Researcher: How does a binder suit a surface where greasy side chains sit among hydroxyls, amides and charges? That is the problem at this largely helical site on phosphatidylglycerophosphatase A from Thermoactinomycetaceae.

The target sequence is MNHDCPKSGWIPLLYDHTLRLLAQRGVTLMDIAEIAYELQRPYNEHLKKDQCLTSVEQVLKKREIQHAIITGIALDVLAEEKRLPNPLQLMMEIDEPLYGLDEILALSITNVYGTIGLTSFGYLDKIKIGILRDLNNRTGNVHVFLDDLVAGVAAAASARIAHENPDMERYREEEIDLIDKKEEGA

The starting minibinder, of 68 residues, is SRRFLEMLYKAVYDQLKKEHGDDPDLEEVFKKMERLLEKYPDIDEEEFARKFMALIHEHHRIVNKKRQ

Predicted structure:
Amino acid sequence: MNHDCPKSGWIPLLYDHTLRLLAQRGVTLMDIAEIAYELQRPYNEHLKKDQCLTSVEQVLKKREIQHAIITGIALDVLAEEKRLPNPLQLMMEIDEPLYGLDEILALSITNVYGTIGLTSFGYLDKIKIGILRDLNNRTGNVHVFLDDLVAGVAAAASARIAHENPDMERYREEEIDLIDKKEEGA
Amino acid sequence: SRRFLEMLYKAVYDQLKKEHGDDPDLEEVFKKMERLLEKYPDIDEEEFARKFMALIHEHHRIVNKKRQ
């Protein structure tokens, strides 16, 4: 089945292609939605996973986010196949400490969603929950971009849910006030 | 370690500030980060990330209530 150069129909094909790439790397939309659910359920006792799934779908429909995911997965796959030019191949194999492009790319996803997006991404970078645990524990794979991209989408979806929640609850399991009550002299 | 977290967030802050100019929400986020590190000098990265995310959600909740 030959396909000529696509024209104005790129956006629908790009969404489906993004989902296919994620699935090929072992990540479903529900995997990401469950992360967003865990991030937001302390602040929203009525939250349903279907709401989280819808939020993930809306995040992934943004073209710039599709571009980020396609780019990052392509780099991971090529690095695993040893097909990147040096020095990039080496930098990805050793996870070069000063290489921060994977985080910048994931932050481009969360940047649209404000400080909740930023801090949620920072949390997921350190605390691997859900599918992020599985990705983090795989051996013999290059995951320079995939982990950060999945965390970025989950953080973005979480922030989207938070911004749409007019009755956001106080976090029940964290002593938030200890710092805000420090005083006016700070 | 704590220095890594500080470095990462400050690098992101500087980049976002260059792209978006002065943003009071962004400045408040980093002030809360600094206060958290002052209050918990031995905090590890995981505990810091959890507390910081909770602080920002509470900040957003308060701000949203004022805006209705």

Modeller: Its third helix supplies most of the interface, lying against target residues including Thr115, Ile116, Thr119 and Tyr123. Each variant is compared with the parent, the best design so far. However plausible, the structures and binding effects are all computed, not measured.

Researcher: What does D25E+E58D do?

Modeller: It is predicted to be neutral, so the parent stays. Position 25, in helix 2, has no lasting target contact either way. In helix 3, the shorter Asp58 loses the salt bridge to target Arg170 and contact with Ile176, and sits near the like-charged Glu173. New contacts from binder Lys51 may compensate.

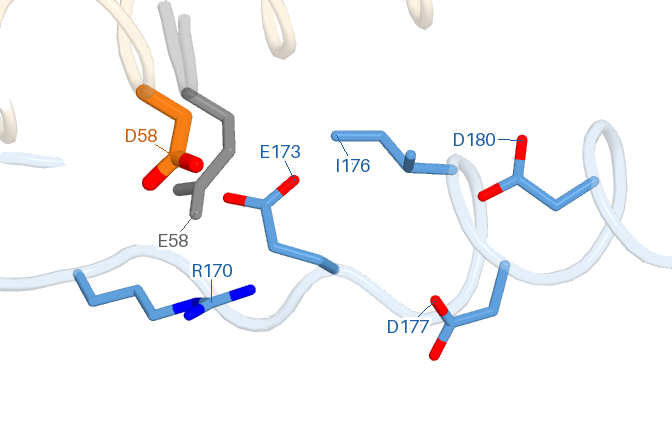
E58D near target Arg170, Glu173 and Ile176, with the old side chain gray, the new one orange and target residues blue. Here and below, any dashes link polar atoms that lie close in one sampled model; the description keeps to bonds found in a majority of the models.

Researcher: And L26K+I56W?

Modeller: Predicted binding is about the same, and neither swap is kept. Position 26 stays off the interface. Ile56, in helix 3, rests against target Thr115, Ile116 and Thr119; tryptophan keeps the threonines but loses Ile116. There seems to be room for bulk, with no evident reward.

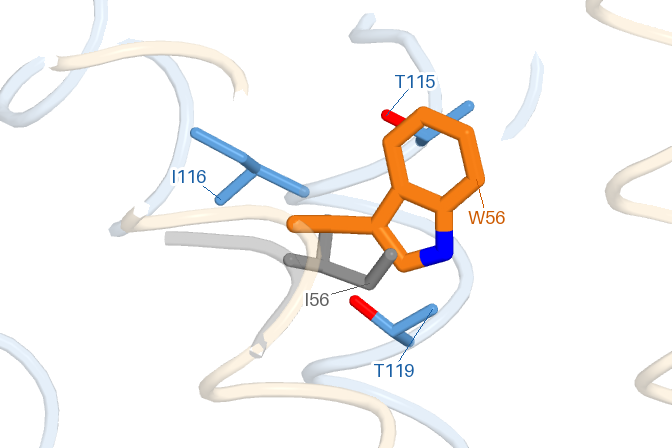
I56W beside target Thr115, Ile116 and Thr119.

Researcher: How about K51R+E58A?

Modeller: Affinity is expected to hold level, leaving the parent in place. Ala58 gives up the bridge to target Arg170, Arg51 approaches the target's similarly charged Lys182, and the binder shifts. That bridge appears dispensable here.

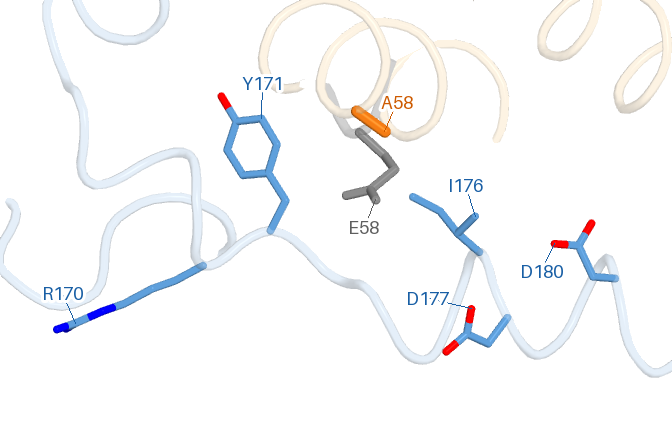
E58A with target Arg170, Tyr171 and Ile176.

Researcher: What comes of Q15S+R50K?

Modeller: It is an equivalent predicted binder and is not adopted. Ser15, in helix 1, grazes target Thr115, where glutamine had no stable contact. Lys50 preserves arginine's positive charge and its packing against target Tyr123, which may explain the tolerance.

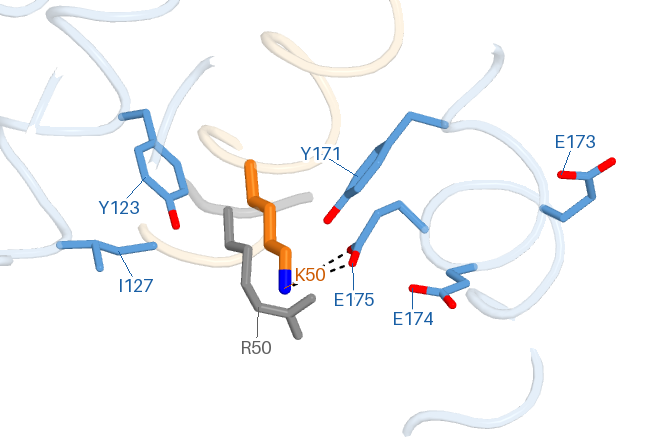
R50K alongside target Tyr123 and Ile127.

Researcher: What about A49T+H57F, both in helix 3?

Modeller: This is predicted to weaken binding, so it is dropped. In the parent, Ala49 touches target Lys126, while His57 hydrogen-bonds to Gln40 amid Tyr43, Ile116 and Met168. Phenylalanine cannot make that bond, and branched threonine suits helices less than alanine. Either could matter, but the variant has no reliable modelled position.

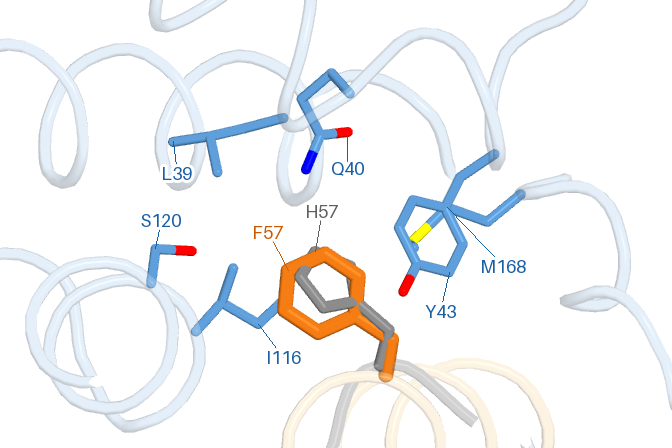
H57F among target Gln40, Tyr43, Ile116 and Met168.

Researcher: How does I56V+E58L fare?

Modeller: It is a poorer predicted binder, and the parent stands. Valine offers less surface to target Thr115, Ile116 and Thr119, and leucine cannot form a salt bridge with Arg170. These are inferences from the parent, since the variant's placement is uncertain.

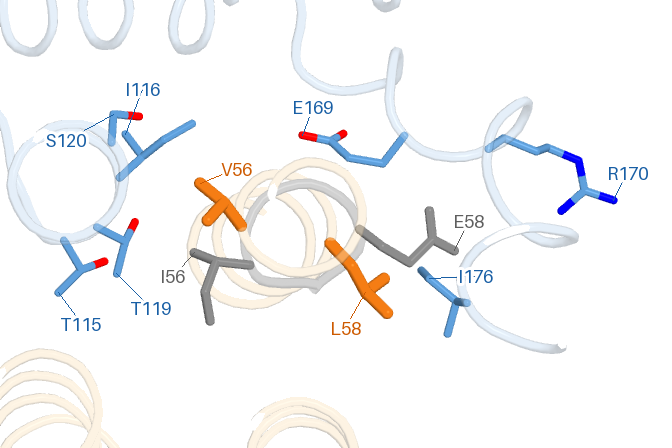
I56V+E58L with target Thr115, Ile116, Thr119 and Arg170.

Researcher: And L36I+R50D?

Modeller: The pair is expected to reduce affinity and is discarded. The parent's Leu36, in helix 2, meets target Ile179, and its Arg50 lies against Tyr123. Aspartate is short and brings negative charge toward target Glu173 and Glu174, unlike the tolerated lysine. Without a dependable structure, though, Ile36 could also be responsible.

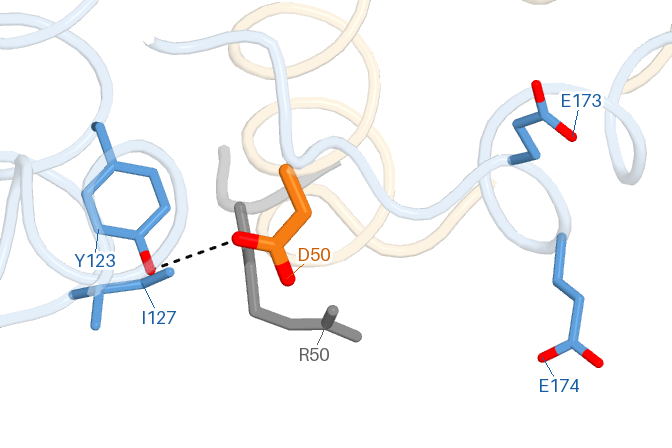
R50D near target Tyr123, Glu173 and Glu174.

Researcher: What happens with E45Q+A54E?

Modeller: Predicted binding hardly moves, so the parent remains. Gln45 replaces a salt bridge to target Lys126 with a hydrogen bond, perhaps an adequate substitute. Ala54 sat against target Tyr171, whereas Glu54 only brushes Tyr43 as the binder repositions.

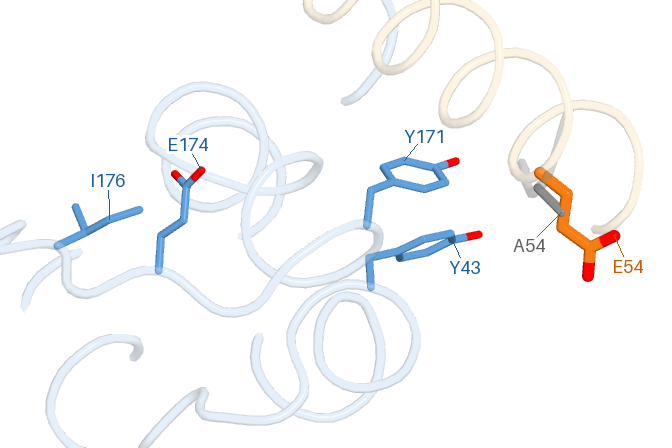
A54E with target Tyr43 and Tyr171.

Researcher: What of F4Y+E58A?

Modeller: That is predicted to be deleterious and is left behind. Phe4, in helix 1, contacts target Lys126 in the parent. Because E58A was tolerated alongside K51R, suspicion falls on tyrosine's added hydroxyl, but the complex is too uncertain to show why.

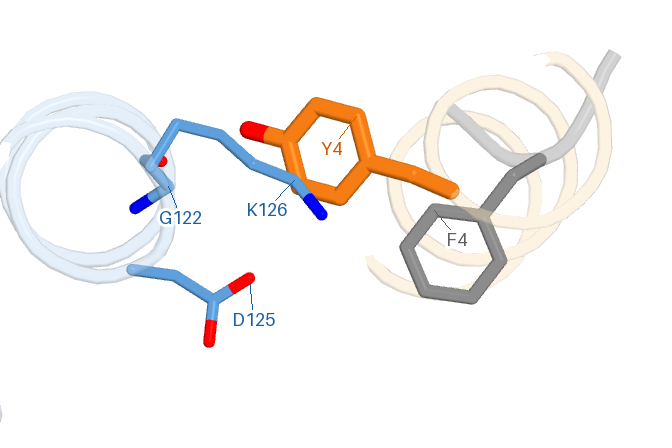
F4Y laid onto the parent's pose, near target Gly122, Asp125 and Lys126.

Researcher: And I56E+R61L?

Modeller: Predicted binding is weaker, and neither swap survives. Glu56 would put a charge against target Thr115, Ile116 and Thr119, where shedding water may be costly. Leu61 removes a charge near target Arg170 but may disturb arginine's packing with Met168 and Glu169. No trustworthy arrangement emerges to distinguish these explanations.

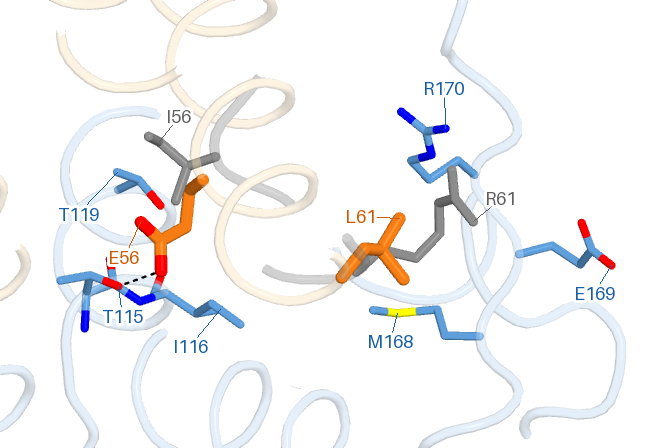
I56E+R61L with target Thr115, Thr119, Met168 and Arg170.

Researcher: What does Q15R+E58D give?

Modeller: It is expected to enhance affinity and becomes the parent. Where Gln15 made no lasting contact, the longer arginine hydrogen-bonds to target Asn111, at both side chain and backbone, and lies along Gly114 and Thr115. Asp58 retains the Arg170 bridge this time, and binder Phe4 moves from target Lys126 to Leu107. Since E58D brought no gain in its earlier pairing, Arg15 is the likelier contributor.

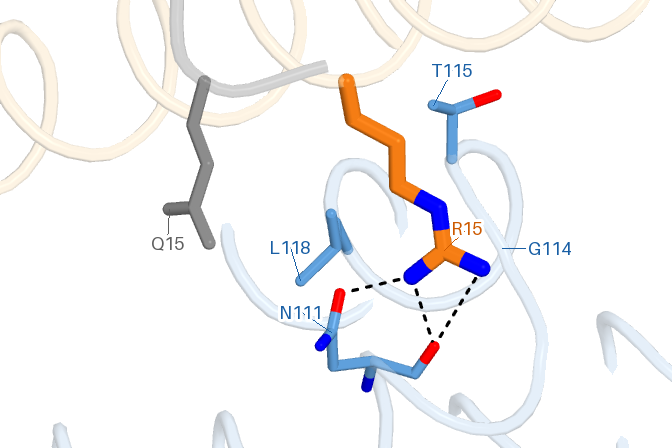
Q15R near target Asn111, Gly114 and Thr115, with the old binder laid onto the new pose.

Researcher: On that parent, what about E47D+I56N?

Modeller: It is a far better predicted binder, and both swaps carry forward. Asn56 still nestles against target Thr115 and Thr119, but its neutral amide also hydrogen-bonds to them, which isoleucine cannot do. Shortening Glu47, also in helix 3, withdraws a negative charge from target Glu173 and Glu175. Helix 1 gains contacts too: Leu5 with target Gly122, Leu8 with Leu107, and Tyr9 with the Thr119 backbone. Polar pairing and reduced repulsion may both help, despite binder Lys32 losing its bridge to Asp180.

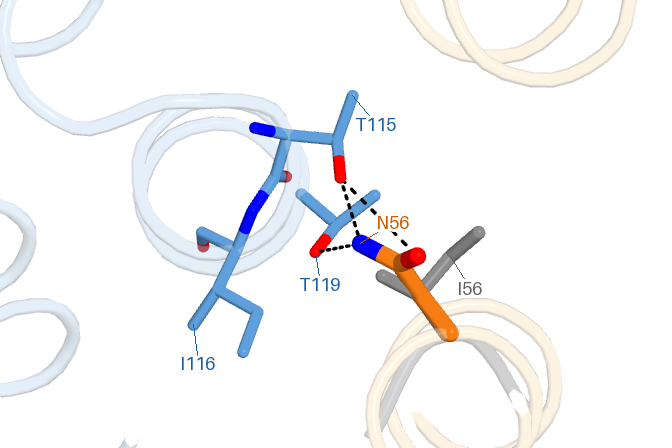
I56N beside target Thr115, Ile116 and Thr119.

Researcher: How does L5M+Y9F compare?

Modeller: These helix 1 swaps are predicted to be neutral and are not retained. Methionine covers target Gly122 and Lys126 as leucine did. Phe9 loses tyrosine's hydrogen bonds to the target backbone at Thr119 and Tyr123 but stays against Thr119 and Gly122, suggesting that the ring matters more than the hydroxyl.

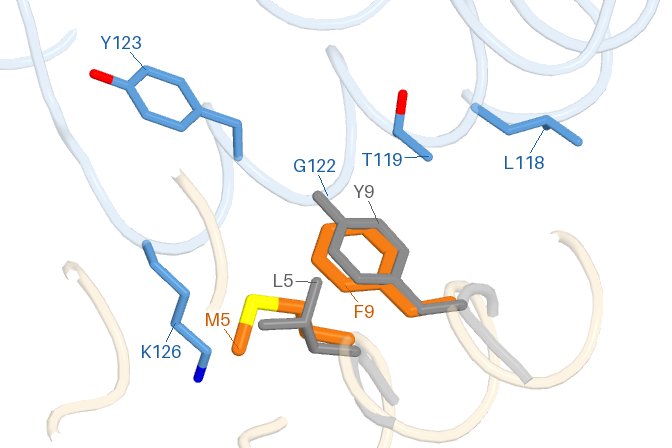
L5M+Y9F with target Thr119, Gly122, Tyr123 and Lys126.

Researcher: And L5A+K51L?

Modeller: Predicted binding is much weaker, so the parent stays. Ala5 loses target Gly122 and scarcely reaches Lys126, while binder Leu8 parts from Leu107 and Tyr9 from Thr119. Leu51 forfeits only lysine's glancing contact with target Asp177. Loosened helix 1 packing is therefore the more plausible cause, though neither swap is isolated.

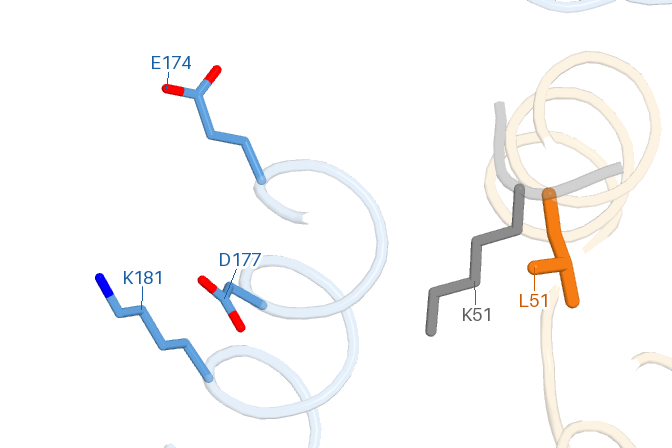
K51L near target Glu174, Asp177 and Lys181.

Researcher: What is the effect of R2V+L8F?

Modeller: It is expected to reduce affinity sharply and is set aside. Arg2, in a loop, has no regular target partner, whereas Leu8 fits against target Leu107 and Leu118. A rigid aromatic ring might crowd that patch, although the variant cannot be placed with confidence.

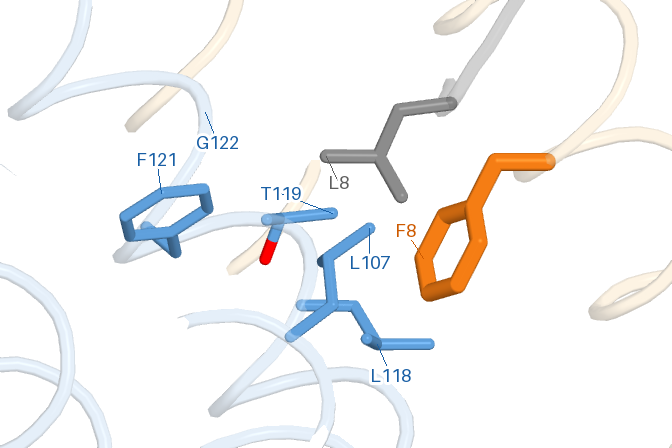
L8F laid onto the parent's pose, among target Leu107, Leu118 and Phe121.

Researcher: What about M53H+D58E?

Modeller: This is predicted to strengthen binding, and both swaps are kept. His53, in helix 3, gives up methionine's contact with target Leu39 but retains Thr119, Ser120 and Tyr123, adding a hydrogen bond to Ser120. Position 58 returns to glutamate and bridges to target Arg170 either way, so the new bond is a reasonable, unproven explanation.

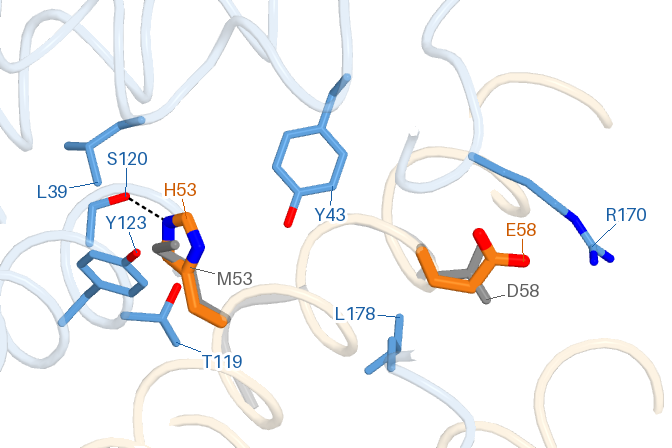
M53H+D58E with target Leu39, Ser120, Tyr123 and Arg170.

Researcher: Which design is best overall?

Modeller: That one, a far better predicted binder than the start, with net swaps Q15R+E47D+M53H+I56N.

Its sequence is SRRFLEMLYKAVYDRLKKEHGDDPDLEEVFKKMERLLEKYPDIDEEDFARKFHALNHEHHRIVNKKRQ

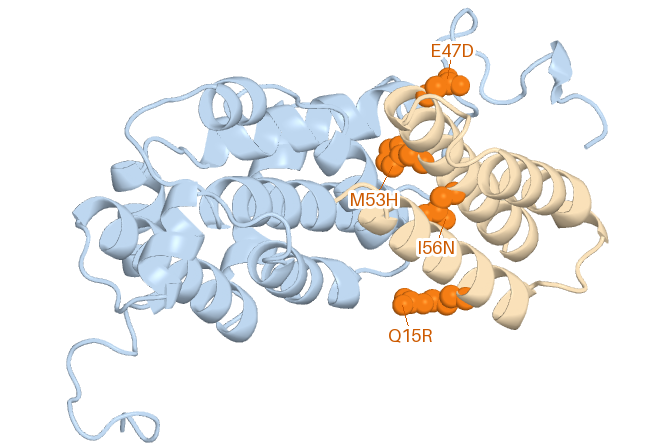
The whole final complex, target pale blue and binder pale orange, with side chains that differ from the start as orange spheres.

Researcher: So what does this target want from a binder?

Modeller: The predictions favor side chains that both pack and hydrogen-bond along helix 3: Asn56 against target Thr115 and Thr119, His53 against Ser120, and His57 against Gln40. On helix 1, they favor a long donor at 15 reaching target Asn111, leucine or methionine at 5, and an aromatic ring at 9, with Phe4 and Leu8 covering the hydrophobic patch around target Leu107, Leu118 and Phe121. A long, positive side chain suits binder position 50, while 58 is fairly permissive.

They disfavor trimming binder position 5, enlarging 8, adding a hydroxyl at 4, removing the polar ring at 57, and placing an acid at 50 or either glutamate or valine at 56. Because the swaps come in pairs, each of these preferences remains an inference.